Target, an ASCH domain-containing protein from unclassified Chloroflexota: MAEAIVSPDGKLQITRHSIVYPTMGPKSVQGALKNLSTAPVSAEIVVEFYDEPGTPLGQSTGVFKDIAPGEIRLFDLWAERLPNMYEVESHKIISLRTIA

Starting nanobody, numbered sequentially along its chain: QVQLVESGGGVVQPGRSLRLSCAASGSISSIQQMGWYRQAPGKQRELVASILTGGSFTNYADSVKGRFTISRDNSKNTMYLQMNSLKPEDTAVYYCYASTQIRIPEGRYEQYQYWGQGTQVTVSS

Predicted structure:
């Protein structure tokens, strides 16, 4: 179970996130994003993927608009267009921020 | 374009059960997530339950955990909400929603949402 992450302005939280190994298709990071504030916010999540030794393989970015106060949104960010995407073994949420 | 059709709402006594259904049609191959929101008069809408189409990852509002269960029938593109032990505070219009994930330039993904018309659930003694 991955740790919770809070945006710098305190408005957004990723409450759960994990890498998933689907039978078909690219590996991905699935998780839950919550608006902690009292107003609608939009969010950007950046995930970085790594191979077994920990070498960065690339990033995926998700954009989530108009998240209502207290709303939880599920996300599924694919590891795509990586030259060695079959070597993905781990991930990190490297950015969570509010956007316009 | 995705179209969503809800069914299963109604009036029931406290402690009883209802099962809501949501059938999806249209551009359904792009659906990433389905779920239920509800809105009571004078309140903001709130997420009740949601499920990712590519896995078993689910989420529930704290107020419904242990009483409500979301599930999907992949062969019918239909999502269900089993609502047990209903309480008066569950009274609301329940909306089915689906979200799609669209790839946009530079390895980015944007999420779009589609909504059903809503179905009334009334729990009263």
């Amino acid at each position: 179970m991955a740790e919770a992450i809070v945006s710098p302005d305190g408005k957004l939280q990723i409450t759960r996130h994990s890498i998933v190994y689907p039978t078909m298709g690219p590996k991905s990071v699935q998780g839950a994003l919550k608006n902690l504030s009292t107003a609608p916010v939009s969010a950007e999540i950046v995930v970085e993927f790594y191979d077994e030794p920990g070498t960065p393989l690339g990033q995926s970015t998700g954009v989530f608009k108009d998240i209502a106060p207290g709303e939880i949104r599920l996300f599924d960010l694919w590891a795509e267009r990586l030259p060695n995407m079959y070597e993905v073994e781990s991930h990190k949420i490297i950015s969570l921020r509010t956007i316009a | 374009q995705v179209q969503l059709v809800e069914s299963g709402g109604g009036v029931v006594q406290p402690g009883r059960s209802l099962r809501l259904s949501c059938a999806a049609s249209g551009s359904i191959s792009s659906i990433q997530q389905m779920g239920w929101y509800r809105q009571a008069p004078g309140k903001q809408r709130e997420l009740v339950a949601s499920i990712l189409t590519g896995g078993s990852f689910t989420n529930y509002a704290d107020s419904v955990k242990g009483r409500f269960t979301i599930s999907r029938d992949n062969s019918k593109n239909t999502m269900y909400l089993q609502m047990n032990s209903l309480k008066p505070e569950d009274t609301a219009v329940y909306y089915c929603y689906a979200s799609t994930q669209i790839r946009i330039p530079e390895g980015r993904y944007e999420q779009y949402q589609y909504w059903g018309q809503g179905t009334q659930v009334t729990v009263s003694s």

Every structure and binding effect described here is predicted by computation, not measured.

## Variant 1

Problem: What does F57→R, in the binder's CDR2, do?

Solution: It is predicted to diminish binding. F57 rests against target R16, Q30, G31 and L74, whereas the arginine variant cannot be reliably placed. A positive charge beside target R16 is a plausible cause. The starting design remains the current lead.

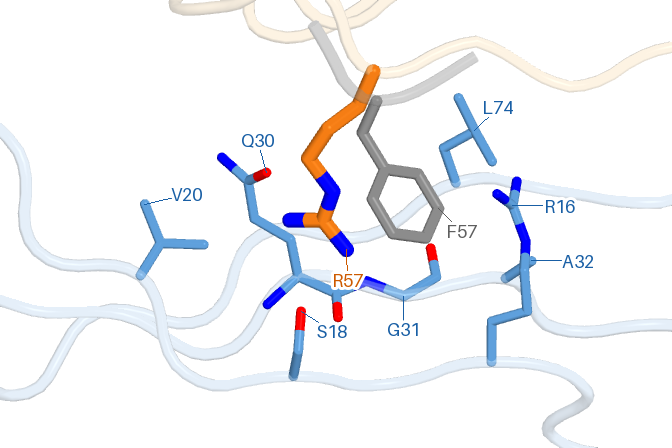
F57→R overlaid on the earlier pose, with the old side chain gray, the new one orange and target residues, including R16, Q30 and L74, blue. Here and below, any dashes link polar atoms that lie close in one sampled model; the description keeps to bonds found in a majority of the models.

## Variant 2

Problem: How does T58→I in CDR2 fare with Y109→G and Q111→Y in CDR3?

Solution: The modelled interaction gets weaker, and no dependable pose emerges. Originally, T58's backbone hydrogen-bonds to target R16, while Y109 and Q111 pair with the backbone of the target strand carrying T61 and V63. A flexible glycine might loosen that pairing, but no mutation is isolated.

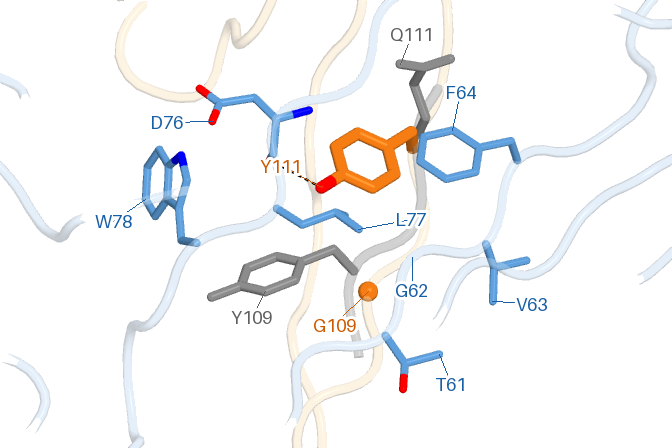
Q111→Y and Y109→G near target T61, V63 and F64.

## Variant 3

Problem: What follows from F57→L in CDR2 plus G107→L and R108→S in CDR3?

Solution: Predicted binding is reduced. The mutations affect F57's packing site, G107's backbone pairing with target T61, and R108's salt bridge to target E44, which serine cannot form. With the new pose uncertain, the cause stays open.

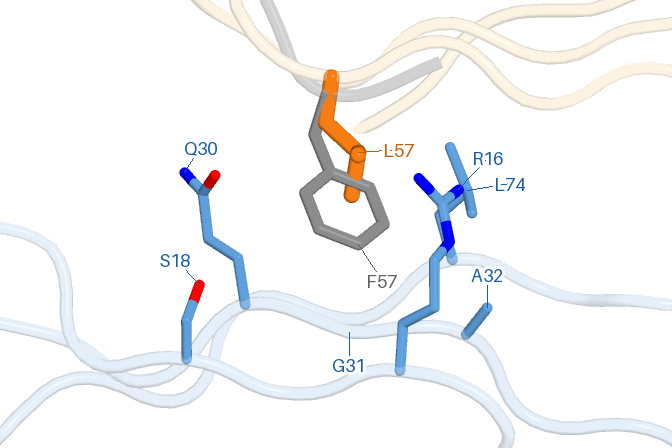
F57→L overlaid on the earlier pose, near target R16, Q30 and L74.

## Variant 4

Problem: Does G107→N, in CDR3, make a difference?

Solution: Predicted binding is essentially unchanged, so glycine stays. Asparagine keeps the backbone pairing with target T61 and adds hydrogen bonds to target S60 and the backbones of Q59 and E80. These may only repay the cost of taking polar groups out of water.

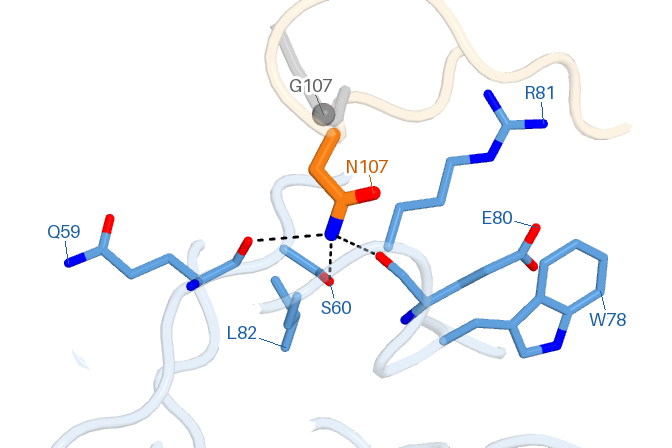
G107→N near target Q59, S60 and E80.

## Variant 5

Problem: What happens with Y109→H alone in CDR3?

Solution: The modelled interaction weakens. Tyrosine pairs with the backbone at target T61 and V63, and both touches and hydrogen-bonds to target E80. Histidine yields no trustworthy pose, suggesting that the side chain matters even where much of the bonding runs through the backbone.

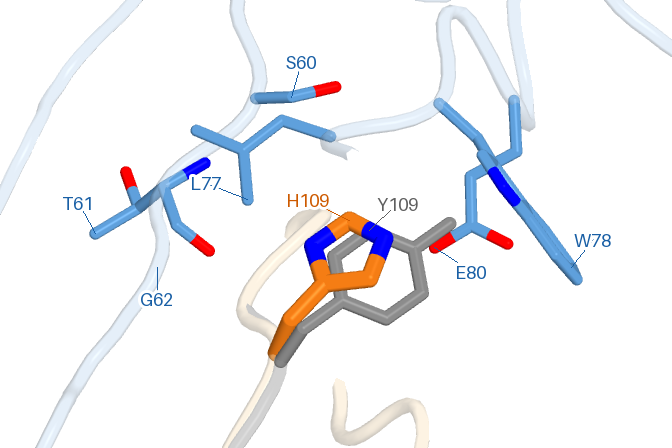
Y109→H near target T61, L77 and E80.

## Variant 6

Problem: What is the effect of G54→R in CDR2?

Solution: It is predicted to boost binding, and this variant becomes the current lead. Glycine has no steady contact. Arginine forms a salt bridge with target D76, lies against P22 and W78, and hydrogen-bonds to S28 and the P26 backbone, while its own backbone bonds to target Q30. Its length and charged tip appear to suit this partly acidic patch.

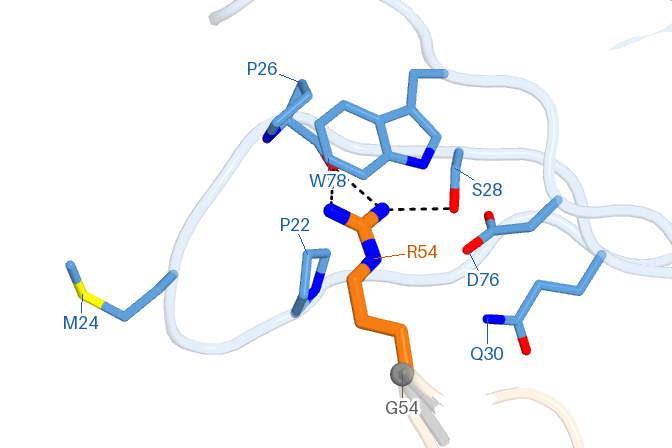
G54→R among target P22, S28, D76 and W78.

## Variant 7

Problem: How do L52→D and T58→S in CDR2 combine with Q101→G in CDR3?

Solution: Predicted binding is reduced. L52's packing against target Q30, L74, F75 and D76 gives way to a negative charge near D76, which probably repels it. Binder positions 58 and 101 lose their hydrogen bonds to target R16 and D76, respectively, and the pose shifts. Any of the three may contribute.

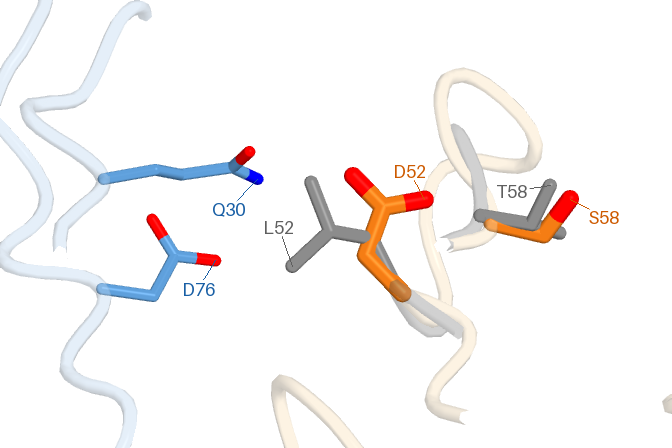
L52→D and T58→S with target Q30 and D76, the old binder overlaid on the new pose.

## Variant 8

Problem: What does F57→M do in CDR2?

Solution: The modelled interaction gets much stronger, and M57 joins R54 in the current lead. Methionine touches the same target residues as phenylalanine: R16, Q30, G31 and L74. Nearby, binder N59 gains contact with target L74 as S50 loses it. The contacts hardly explain so large a gain, though a flexible, uncharged chain may fit better than a rigid ring.

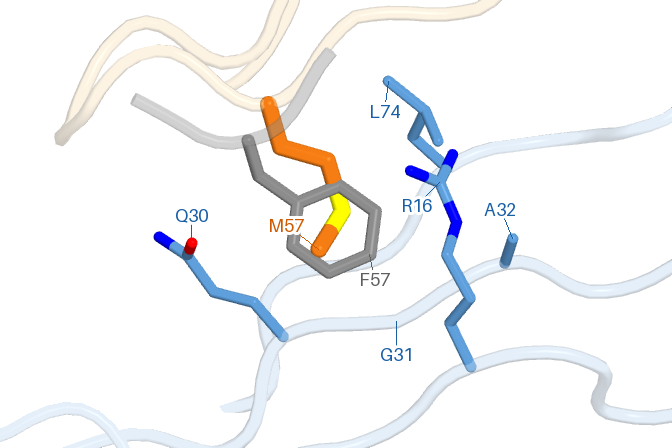
F57→M near target R16, Q30, G31 and L74.

## Variant 9

Problem: What comes of L52→T in CDR2 with I104→T in CDR3?

Solution: The pair is predicted to diminish binding sharply. T52 still touches target Q30 and L74 and adds a hydrogen bond to Q30, but no longer reaches D76. T104 loses isoleucine's contact with target V63. The new bond apparently cannot replace the nonpolar surface given up.

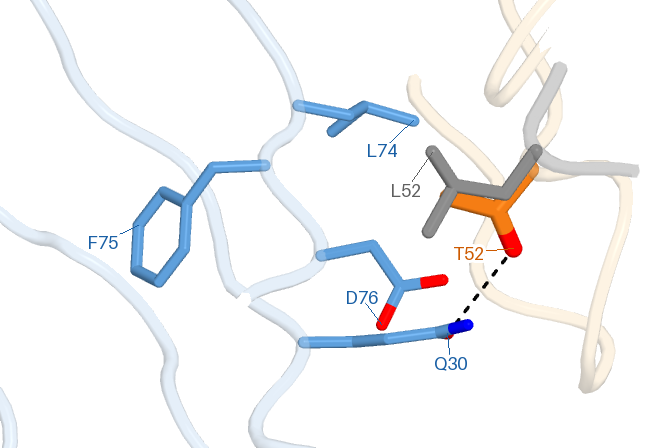
L52→T near target Q30, L74 and D76.

## Variant 10

Problem: How does L52→G in CDR2 fare alongside Y109→K and E110→T in CDR3?

Solution: Predicted binding is greatly reduced, with no reliable pose. The variant removes the leucine covering target L74, the tyrosine on the paired strand, and the glutamate that bridges to target K65. Their shares of the loss cannot be separated.

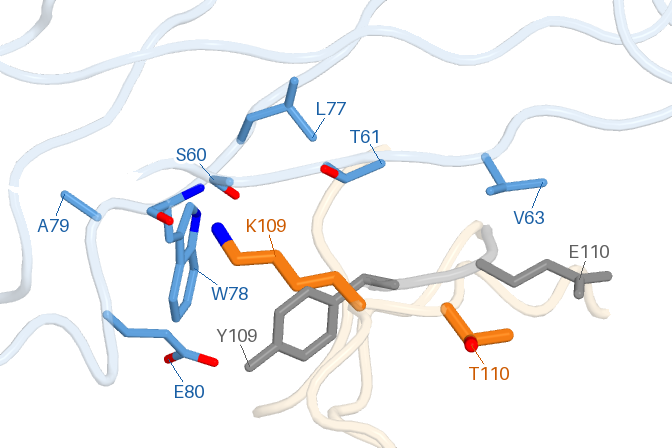
Y109→K and E110→T overlaid on the earlier pose, near target T61, V63 and E80.

## Variant 11

Problem: What if CDR3 takes R103→K and R108→Y?

Solution: The modelled interaction gets weaker. K103 stops packing against target R81 but keeps a like charge near it. Y108 still touches target T61, yet loses arginine's contact with V63 and salt bridge to E44. Binder E110 also loses packing against target V63 and K65, so the loop may sit less snugly.

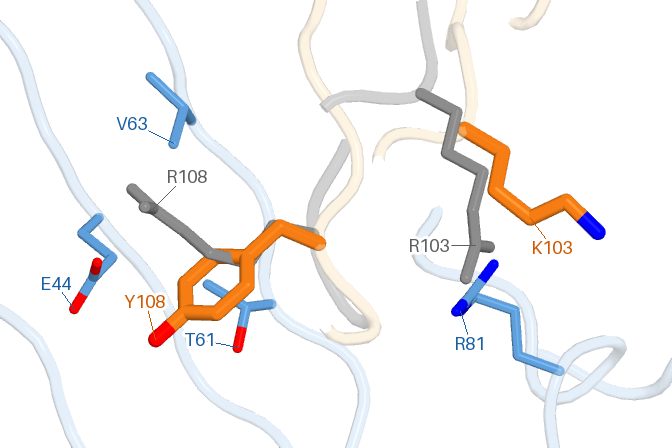
R108→Y and R103→K near target E44, T61 and R81.

## Variant 12

Problem: How does the binder respond to R54→K in CDR2?

Solution: Predicted binding is reduced. Lysine retains only the backbone hydrogen bond to target Q30, losing contact with P22, P26, S28, D76 and W78. Charge alone seems insufficient here, and arginine's flat, many-donor guanidinium group probably supplies the rest.

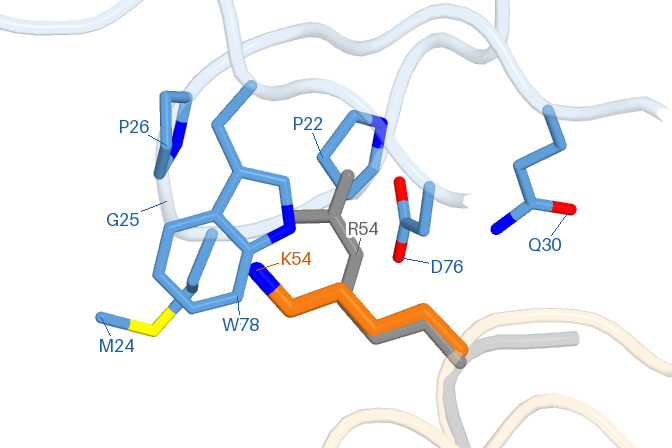
R54→K near target P22, Q30, D76 and W78.

## Variant 13

Problem: What do R108→K and Q111→E do together in CDR3?

Solution: They are predicted to boost binding, and both enter the current lead. K108 has no steady contact, giving up the salt bridge to target E44. Q111 pairs with the target's V63 backbone and touches F64 and R73, whereas E111 lies against target V63 and F64 and hydrogen-bonds to K65. The new bonds may outweigh the loss, but neither mutation is tested alone.

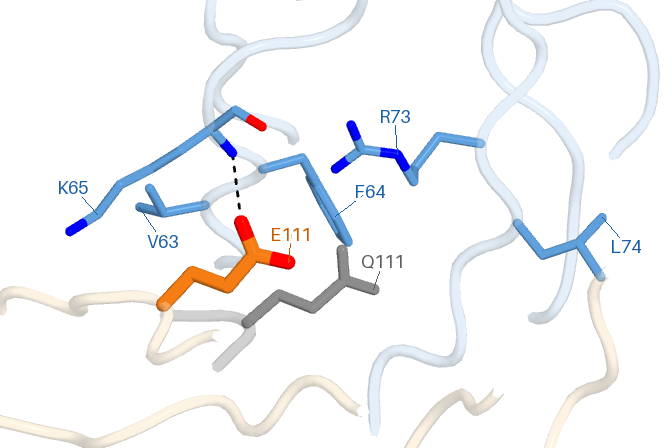
Q111→E near target V63, F64, K65 and R73.

## Variant 14

Problem: What results from T58→S in CDR2 with Y97→D and E110→R in CDR3?

Solution: The modelled interaction weakens. S58 keeps the backbone bond to target R16, and D97 loses only a glancing contact with target R73. R110 touches target V63 and K65, but puts a positive charge where glutamate forms a salt bridge with K65, a likely cost.

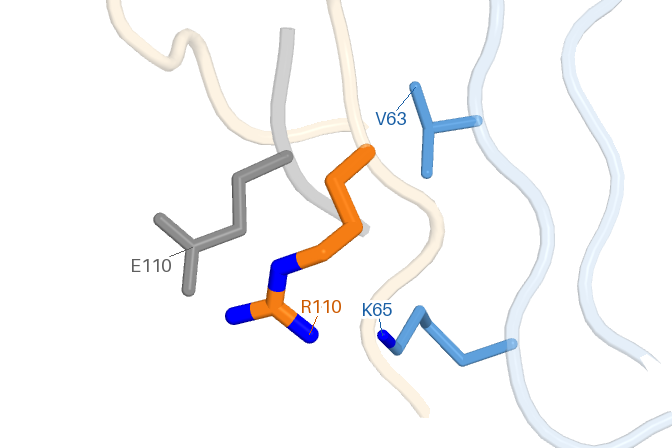
E110→R beside target V63 and K65.

## Variant 15

Problem: How do Y109→N and E111→W in CDR3 fare?

Solution: They are predicted to diminish binding. N109 trades tyrosine's packing against target T61 for backbone pairing with T61 and V63. W111 pairs with target V63 and touches F64, F75 and D76, but binder positions 111 and 113 lose their hydrogen bonds to target K65. Those bonds, or the tyrosine ring, may be worth more than the additions.

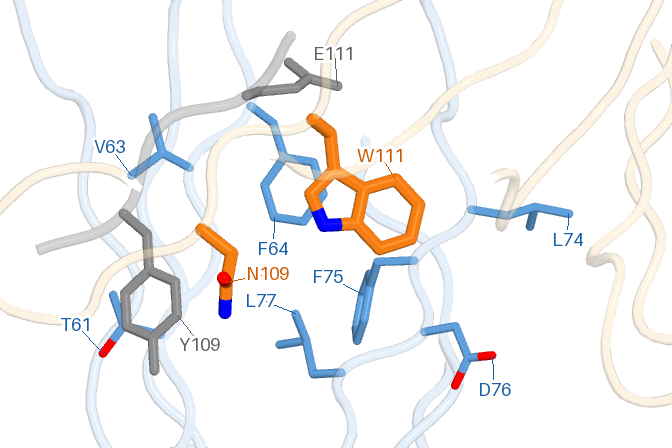
E111→W and Y109→N near target T61, V63, F64 and F75.

## Variant 16

Problem: What is the effect of S50→H in CDR2?

Solution: The modelled interaction gets much weaker. Serine only grazes target L74, while histidine packs against it, and binder K108 comes near the like charge of target R97. The contacts do not explain a loss this large, though the ring may crowd a tight site.

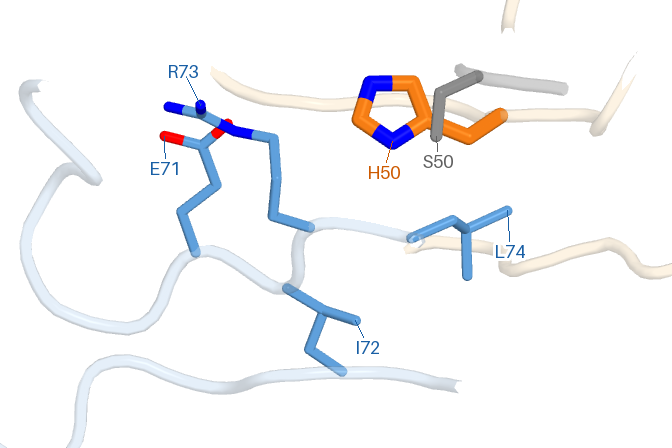
S50→H near target I72, R73 and L74.

## Variant 17

Problem: What happens when T58→N and N59→S in CDR2 accompany E111→F in CDR3?

Solution: Predicted binding is strongly reduced. N58 keeps the backbone bond to target R16. S59 still touches target L74 but loses asparagine's packing and hydrogen bond at I72. F111 spreads over target G62, V63, F64 and L77 without bonding to K65. Lost hydrogen bonds in both loops may be responsible.

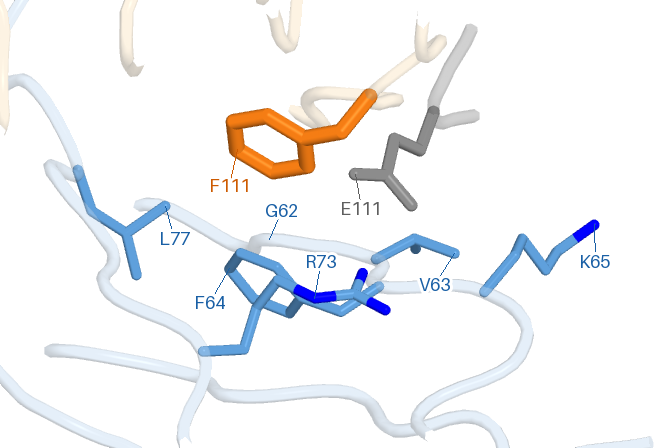
E111→F near target V63, F64, K65 and L77.

## Variant 18

Problem: What comes of Q33→V in CDR1 with Q101→M and Y112→V in CDR3?

Solution: Predicted binding is improved, and all three pass into the current lead. V33 keeps glutamine's packing against target L74 without its hydrogen bond. M101 rests on target F64, replacing glutamine's contacts with G62 and V63. Binder position 112 has no steady contact either way. Nonpolar side chains plausibly suit target L74 and F64, though no single mutation can be credited.

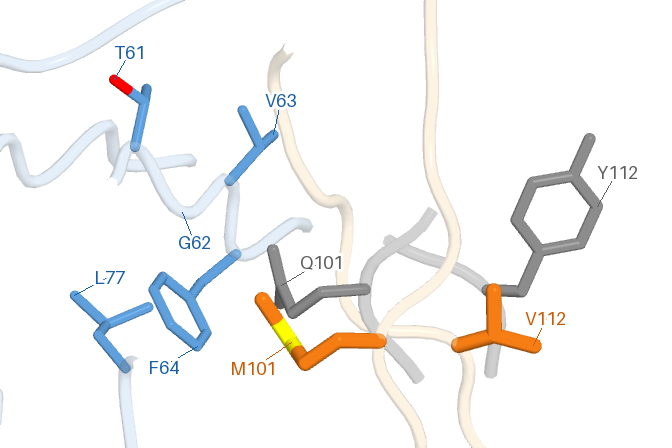
Q101→M and Y112→V, with target G62, V63 and F64.

## Variant 19

Problem: What does I28→V in CDR1 do with P105→G and Q113→F in CDR3?

Solution: The modelled interaction gets stronger, and all three are kept. F113 lies against target R73, which glutamine only brushes, and aromatic rings often pair well with arginine. Binder Q32 and G107 regain hydrogen bonds to the target backbone at D76 and T61. Binder positions 28 and 105 make no steady contact before or after, but could influence loop shape.

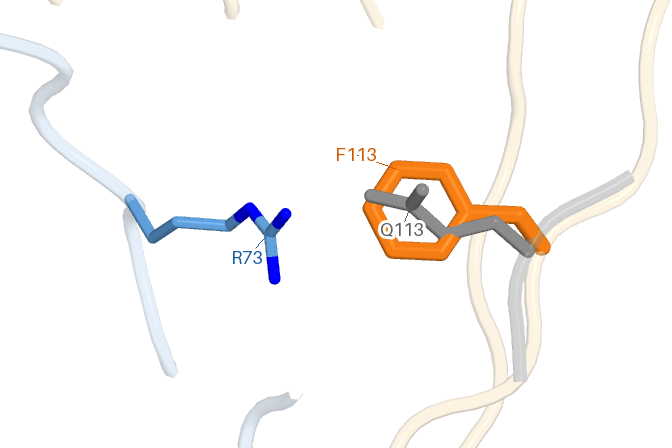
Q113→F beside target R73.

## What the target wants

The best design overall is variant 19, predicted to bind far better than the start: QVQLVESGGGVVQPGRSLRLSCAASGSVSSIQVMGWYRQAPGKQRELVASILTRGSMTNYADSVKGRFTISRDNSKNTMYLQMNSLKPEDTAVYYCYASTMIRIGEGKYEEVFYWGQGTQVTVSS

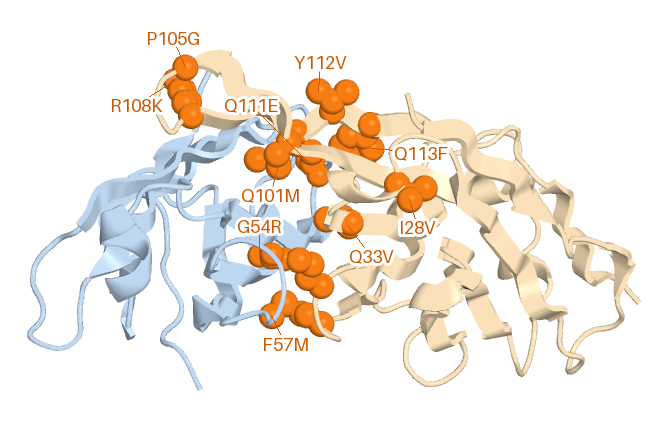
The final complex, with the target pale blue, the binder pale orange and side chains that differ from the start as orange spheres.

In CDR2, the predictions favor arginine at 54, reaching target D76 and W78, and methionine at 57, lying against target R16 and L74. Single mutations support both, and also favor small serine over histidine at 50. Combined mutations suggest keeping nonpolar L52 and hydrogen-bonding N59.

In CDR3, they favor backbone pairing along target T61 and V63, with tyrosine at 109. Less directly, they support glutamates at 110 and 111, which end up forming salt bridges with target K65 and R73. Nonpolar M101, F113 and CDR1's V33, against target F64, R73 and L74 respectively, likewise come only from combined mutations.

The predictions disfavor lysine at binder position 54, arginine at 57 and histidine at 50 or 109. Variants with an aromatic residue at 111, or a new like charge facing target D76 or K65, also lose, though always alongside other mutations. Extra hydrogen bonds or added bulk alone do not ensure better predicted binding.